# Side-chain changes in a nanobody against an antitoxin-like protein

The target is an antitoxin Xre/MbcA/ParS-like toxin-binding domain-containing protein from Alphaproteobacteria.

Target sequence: MKEVEARMTAEARNAVLESGDWLTAAQIVQISGFSATNPSDQPTKWKEDGRIFAVPHRGVDYFPGYALDPATNYRPVDALAAVLAVFRGRKDDWGLAYWFASINSCLGSKRPQDLLMSEPARVVAAAEDEVAGVLHG

Starting nanobody, numbered sequentially along the chain: QLQLQESGPGLVKPSETLSLTCTVSGGSVKSIIYSWGWIRQPPGKGLEWIGHIYAGGKTEYEPSLENRVTISVDTSKNQFSLKLSSVTAADTAVYYCARQRIDTDTIHRGQGTLVTVSS

Modelled complex:
Amino acid sequence: MKEVEARMTAEARNAVLESGDWLTAAQIVQISGFSATNPSDQPTKWKEDGRIFAVPHRGVDYFPGYALDPATNYRPVDALAAVLAVFRGRKDDWGLAYWFASINSCLGSKRPQDLLMSEPARVVAAAEDEVAGVLHG
Amino acid sequence: QLQLQESGPGLVKPSETLSLTCTVSGGSVKSIIYSWGWIRQPPGKGLEWIGHIYAGGKTEYEPSLENRVTISVDTSKNQFSLKLSSVTAADTAVYYCARQRIDTDTIHRGQGTLVTVSS
């Protein structure tokens, strides 16, 4: 029982990591060219400040590429902080990753991760609806 | 399944520009976790890294080739390219396009294309 659940969880997590671009902090610094000495350009500081989330995998944090804006040199999109604030205390890091990766009826059967950059207000509203639905049900 | 296919002239005259294109299928040149690059193997020698390009357009080149090399991406065709100017016989090699997962040794290569520099 526990071994089967652990295997299925590991398979689901691997599927999420393989289905898109997930980056370590070092990889983000490499693609952006940020200075290692500037604290405001550290992905771990962004996570601490609630601007982005990461999923732990084999002792390493992986940050979602869909939240990194090329127009701001791969800094987190502002709307992600709003979504994280909505889910504070309700979803852990992997729960957030699953929510972003799942087809969402409030988004016309699209995944929140596919709309975060192009339609950020809709994604925030979908997160608010998810929380409101739990309160009603 | 990822496929990388080199194309371009197999014969280039000295002092001209070597120009190759890599067509990507089963993957996207827009993916930010990969760099897209070129390596070559001169006859009887080992593999030589030429350079690569990131999704954001940043490039890194082998220092000895830096002044002669340009790597670029065409996202509309899902391709990336190599231009190596002012070629000599020393540039005769099998040229491979490659995808590397950033900050790892994980590399996928094409099958390679021979480019001969000769009068």

All structures here are computed, and every effect on binding reflects a prediction model's judgment of the interface, not a measurement.

## Y54T

Y54, in the binder's CDR2 loop, lies against target Q30 and forms a hydrogen bond with it. Can threonine, which also carries a hydroxyl, do the same job?

The mutant is predicted to bind more weakly, so the starting design remains the current lead. The model cannot place it reliably on the target. Threonine probably lacks the reach and broad surface of the tyrosine ring.

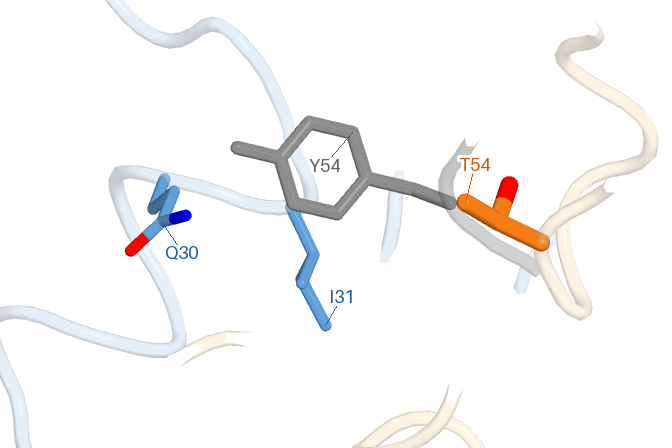
Y54T beside target Q30 and I31, with the old side chain in gray, the new one in orange and target residues in blue. The close-ups each come from a single predicted structure, whose polar contacts are dashed; the text counts only contacts that most of the models share.

## Y54K, I102T and D103Q

While binder Y54 meets target Q30, I102 in CDR3 rests against target Q27 and Q30, with a backbone hydrogen bond to Q27. Its neighbor D103 only grazes target A26, Q27 and Q30. Would lysine, threonine and glutamine suit this glutamine-rich patch?

This combination ranks lower and is dropped. No dependable binding geometry emerges. Losing aromatic and aliphatic surface may be the cost, since even glutamine offers methylene groups to pack against, but the three effects cannot be separated.

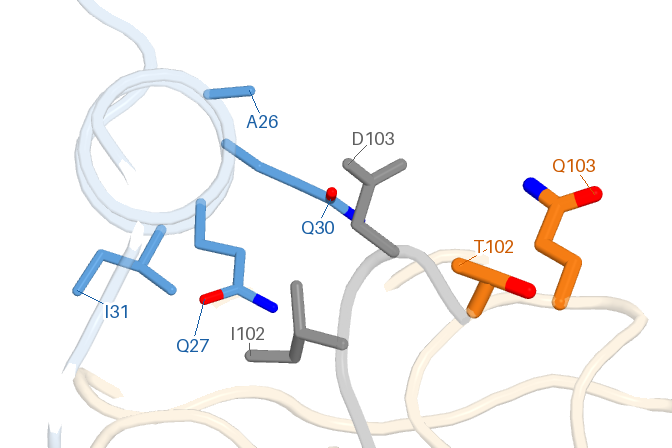
I102T and D103Q, laid onto the earlier design's pose, near target A26, Q27, Q30 and I31.

## I102V

What if binder I102, sitting against target Q27 and Q30, simply loses one carbon to become valine?

Predicted binding tightens, and the mutant becomes the current lead. V102 keeps the backbone hydrogen bond and the packing against both glutamines, and it now touches target I31 too. Valine is still branched and nonpolar, and its smaller size may let the loop settle more closely against the target helix.

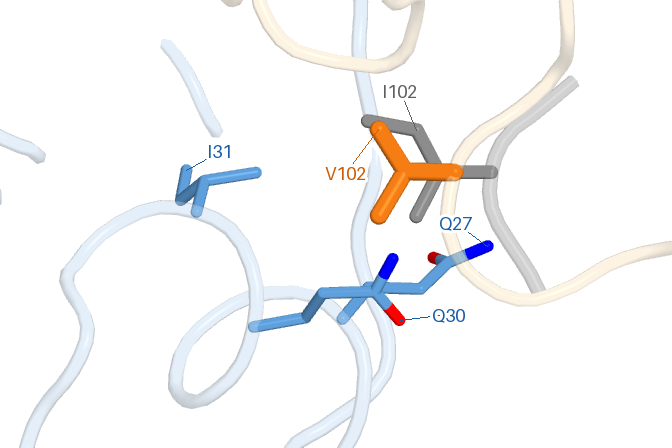
I102V with target Q27, Q30 and I31.

## I32L and I33T

In CDR1, binder I32 makes a backbone hydrogen bond to target D21 and nestles among D21, L23, I31, G65 and Y74. Binder I33 leans on target D21 and L23. How does the loop take leucine at 32 together with threonine at 33?

By the model, this mutant is far less likely to bind, and neither change is kept. Its position on the target is uncertain. Leucine preserves nonpolar character, whereas threonine brings a hydroxyl toward target L23. That makes I33T the likelier culprit, though the pair does not isolate it.

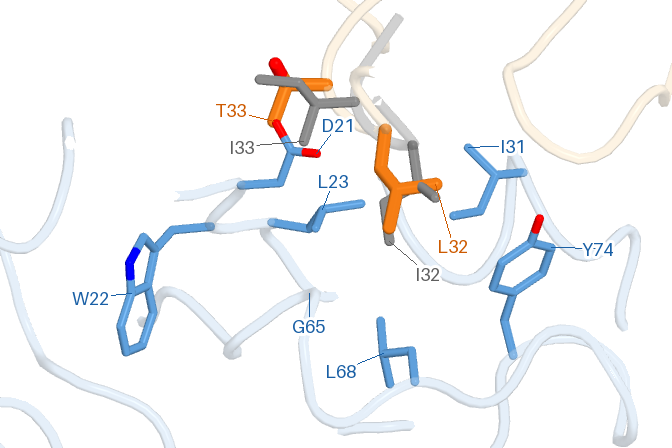
I32L and I33T among target residues including D21, L23, I31, G65 and Y74.

## K58R

Binder K58, in CDR2, donates a hydrogen bond to the backbone of target Q30. Does it matter if arginine carries the positive charge instead?

It does: K58R is predicted to bind more tightly and joins I102V in the current lead. R58 hydrogen-bonds to the backbones of target Q30 and I31 and lies against G33, although binder I32 loses touch with target I31. The broad guanidinium group seems well suited to the carbonyls exposed where this helix ends.

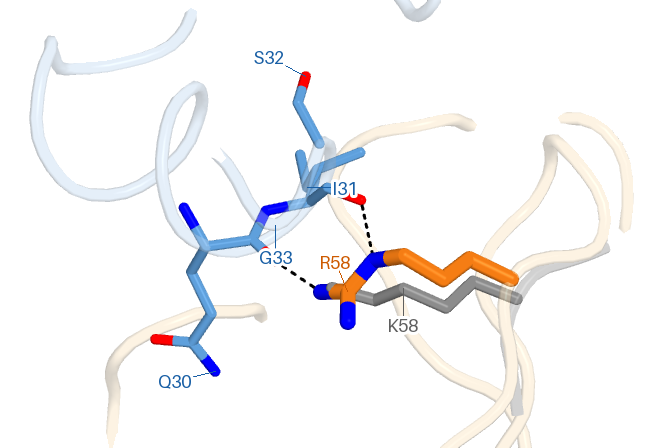
K58R alongside target Q30, I31, S32 and G33.

## S31R and R58L

Binder S31 forms a hydrogen bond with target D21, while R58 engages the target backbone at Q30 and I31. What happens with arginine facing the acidic D21 and leucine at 58?

The mutant ranks far lower, leaving the current lead in place. The model finds no convincing way to dock it. Leucine's side chain cannot donate hydrogen bonds, and arginine may be too long for position 31 despite its attractive charge. Either could account for the loss.

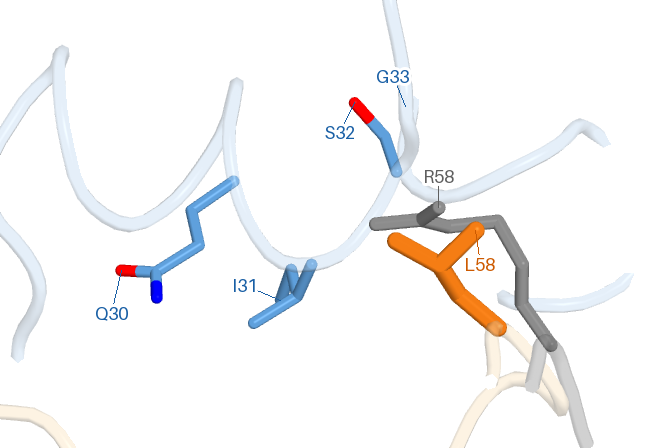
R58L alongside target Q30, I31, S32 and G33.

## S31N and I33W

Binder S31 bonds to target D21, and I33 now contacts target D21, L23 and Q27. Is there room for asparagine and tryptophan in their places?

Predicted binding is much weaker, and the pair is discarded. With no trustworthy arrangement to inspect, one guess is that the bulky indole crowds the surface around target L23. Asparagine could also disturb the bond to D21.

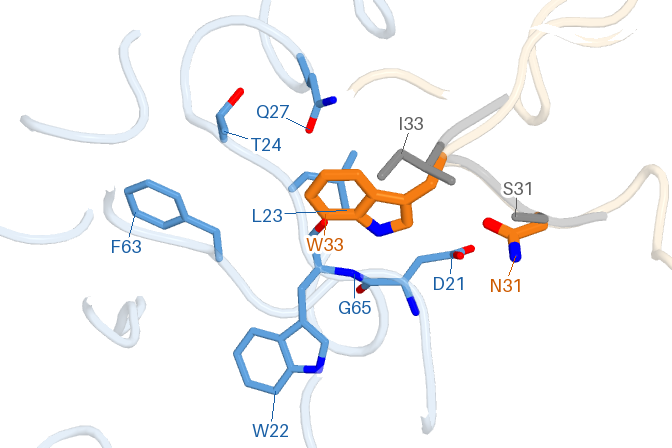
I33W and S31N, laid onto the earlier design's pose, near target residues including D21, W22, L23 and Q27.

## A55F

Binder A55, in CDR2, makes only glancing contact with target Y74. What comes of offering that tyrosine an aromatic neighbor?

The model rates A55F far less likely to bind, so alanine stays. F55 makes a backbone hydrogen bond to target Y74, and binder D103 gains contact with target Q27 and a backbone hydrogen bond to Q30. However, binder Y54 no longer rests against Q30. The added ring may shift the binder in a way that the new contacts cannot repay.

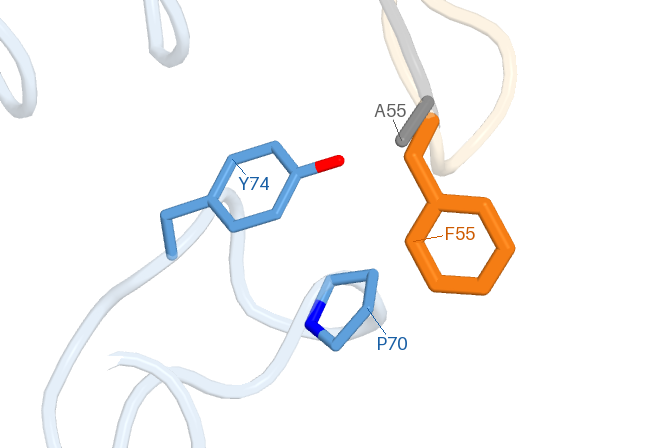
A55F near target P70 and Y74.

## Y54S and A55W

In the current lead, binder Y54 covers target Q30 and I31, while A55 just brushes target Y74. Can the aromatic bulk move along by one position, with serine at 54 and tryptophan at 55?

The result ranks far below the current lead and is set aside. Its modelled placement is unreliable. Both changes echo earlier single losses, removing the ring at 54 and adding bulk at 55, so both may contribute.

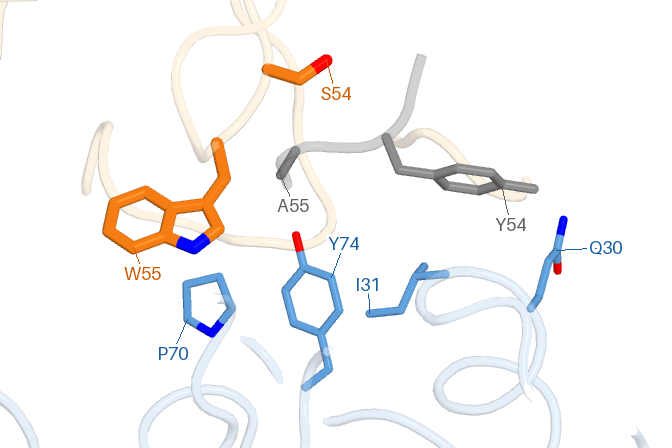
A55W and Y54S with target Q30, I31, P70 and Y74.

## Y54L

Would leucine, a sizable nonpolar residue, serve where binder Y54 meets target Q30 and I31?

Y54L is predicted to bind much more weakly, and tyrosine is retained. The model settles on no clear complex. Taken with the threonine result, this suggests that neither a hydroxyl nor greasy bulk is enough, and that the site favors tyrosine's long, flat shape.

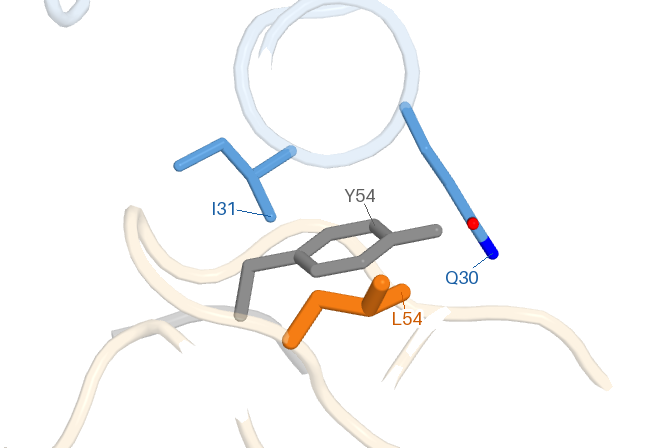
Y54L beside target Q30 and I31.

## R101S

Binder R101, in CDR3, has only marginal contact with target Q27. Can it be cut back to serine?

This mutant is far less likely to bind, by the model, and is not carried forward. It has no well-defined placement, and so faint an original contact does not explain the drop. Perhaps a larger side chain here helps support the loop that presents binder V102.

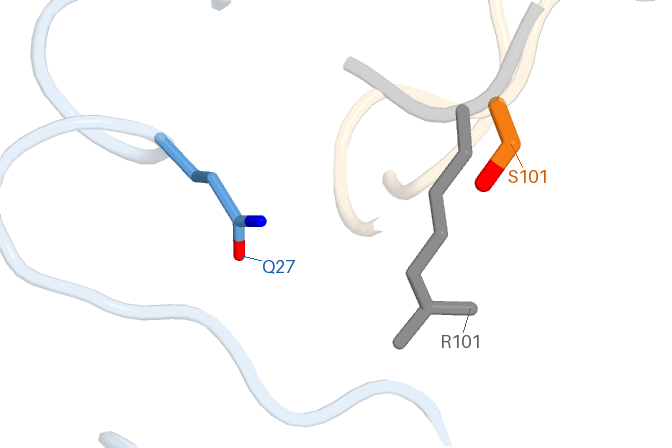
R101S near target Q27.

## I33L, G56N and V102K

Binder I33 touches target D21, L23 and Q27, and G56 makes a backbone hydrogen bond to target Y74. Binder V102 fits against target Q27, Q30 and I31. How do leucine, asparagine and lysine fare, one in each CDR?

Together they rank far lower, and the current lead stands. The model cannot seat the mutant with any certainty. Lysine puts a long, charged chain where compact valine fits, and asparagine may strain a turn that glycine allows, but no single change can be blamed.

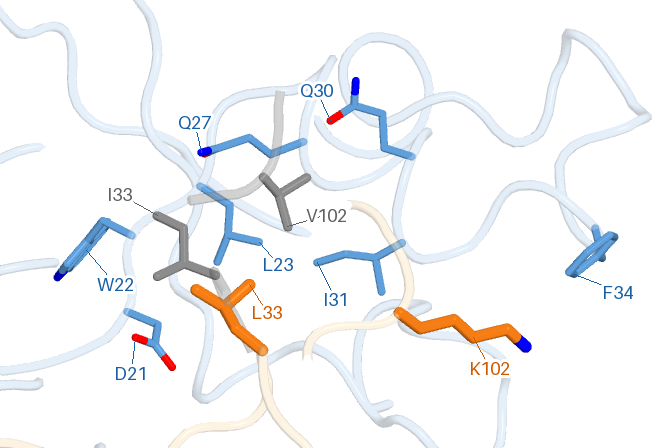
I33L and V102K with target residues including D21, L23, Q27, Q30 and I31.

## I33P and T106N

Binder I33 lies against target D21, L23 and Q27, whereas T106 in CDR3 has no lasting contact with the target. What follows from proline at 33 and asparagine at 106?

The pair is predicted to bind more tightly, and both changes enter the current lead. P33 keeps contact with target D21 and L23 but not Q27, and N106 still has no steady partner. Elsewhere, binder R101 gains a hydrogen bond to the backbone of target W22. Proline may stiffen CDR1 while preserving a compact nonpolar surface, although an indirect effect of N106 cannot be excluded.

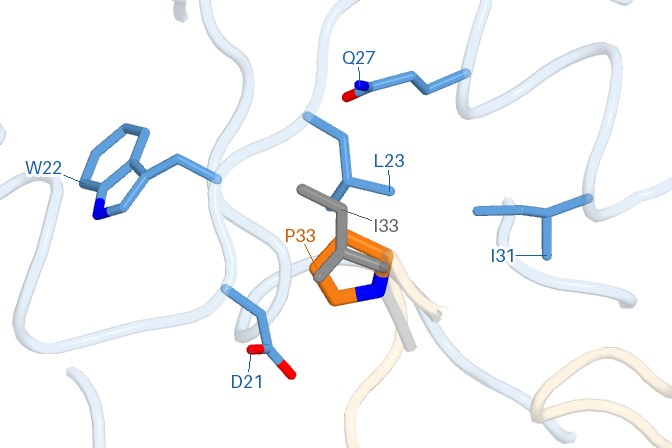
I33P among target D21, W22, L23, Q27 and I31.

## S31Y

Binder S31 still hydrogen-bonds to target D21. Can tyrosine, with its hydroxyl at the end of a ring, take over?

S31Y ranks lower, so serine stays. Y31 lies against D21, but the hydrogen bond is gone. The ring probably carries the hydroxyl too far out to meet the carboxylate.

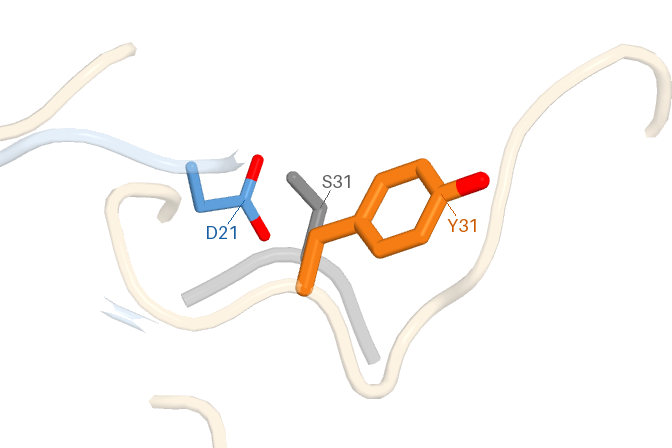
S31Y beside target D21.

## I32L, P33I and R101I

Binder I32 has its backbone hydrogen bond to target D21 and contacts D21, L23, G65 and Y74. Binder P33 sits on target D21 and L23, and R101 bonds to the backbone of target W22. What if 32 becomes leucine, 33 returns to isoleucine and 101 becomes isoleucine as well?

By the model, this mutant is more likely to bind, and it becomes the current lead. L32 and I33 keep their predecessors' contacts, while I101 gives up the bond to W22 and only skims target Q27. The contacts do not explain the gain, and no one change can claim it.

Still, leucine is evidently acceptable at 32 in this setting, which adds to the suspicion against the earlier I33T. Position 101 can also do without a positive charge, so the trouble with serine there may be its small size or lack of nonpolar surface.

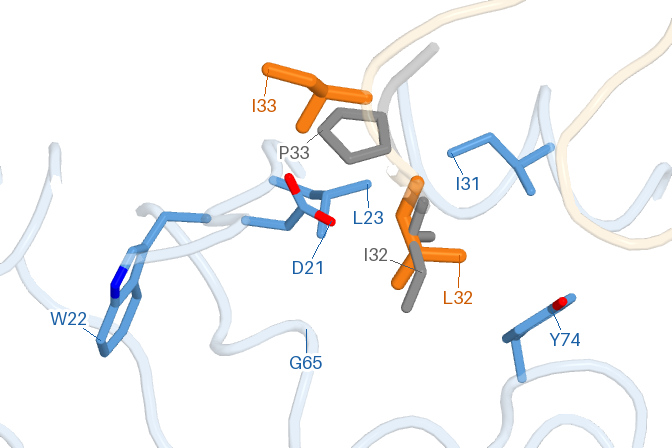
I32L and P33I among target D21, W22, L23, I31, G65 and Y74.

## What the target wants from a binder

That last mutant is the best design overall and ranks far higher than the start. It carries I32L, K58R, R101I, I102V and T106N, and the model is confident in its interface.

Final sequence: QLQLQESGPGLVKPSETLSLTCTVSGGSVKSLIYSWGWIRQPPGKGLEWIGHIYAGGRTEYEPSLENRVTISVDTSKNQFSLKLSSVTAADTAVYYCARQIVDTDNIHRGQGTLVTVSS

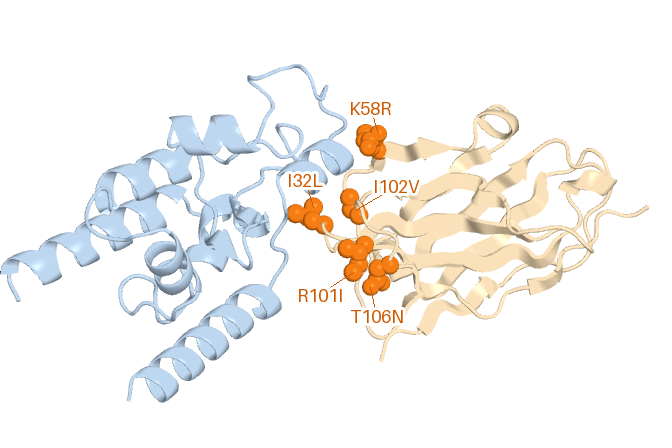
The whole final complex, with the target in pale blue, the binder in pale orange and side chains that differ from the start as orange spheres.

The predictions favor a binder that holds both the target helix bearing Q27, Q30 and I31 and the loop residues around D21, L23 and Y74. Against the helix, they prefer tyrosine at binder position 54 for packing and hydrogen bonding, compact valine at 102, and arginine at 58 to reach the target backbone.

On the loop side, they favor a small hydrogen-bonding serine at binder position 31, leucine or isoleucine at 32, and isoleucine or proline at 33. Near target Y74, the best-ranked designs keep binder A55 small and retain G56 with its backbone hydrogen bond. Binder position 101 appears to need some bulk, even with little direct contact.

The clearest things to avoid, each computed to weaken binding on its own, are losing the ring at 54, adding one at 31 or 55, and shrinking 101 to serine. Polar or charged residues at 102, threonine or tryptophan at 33, and leucine at 58 also look unfavorable, though that evidence comes only from combined changes.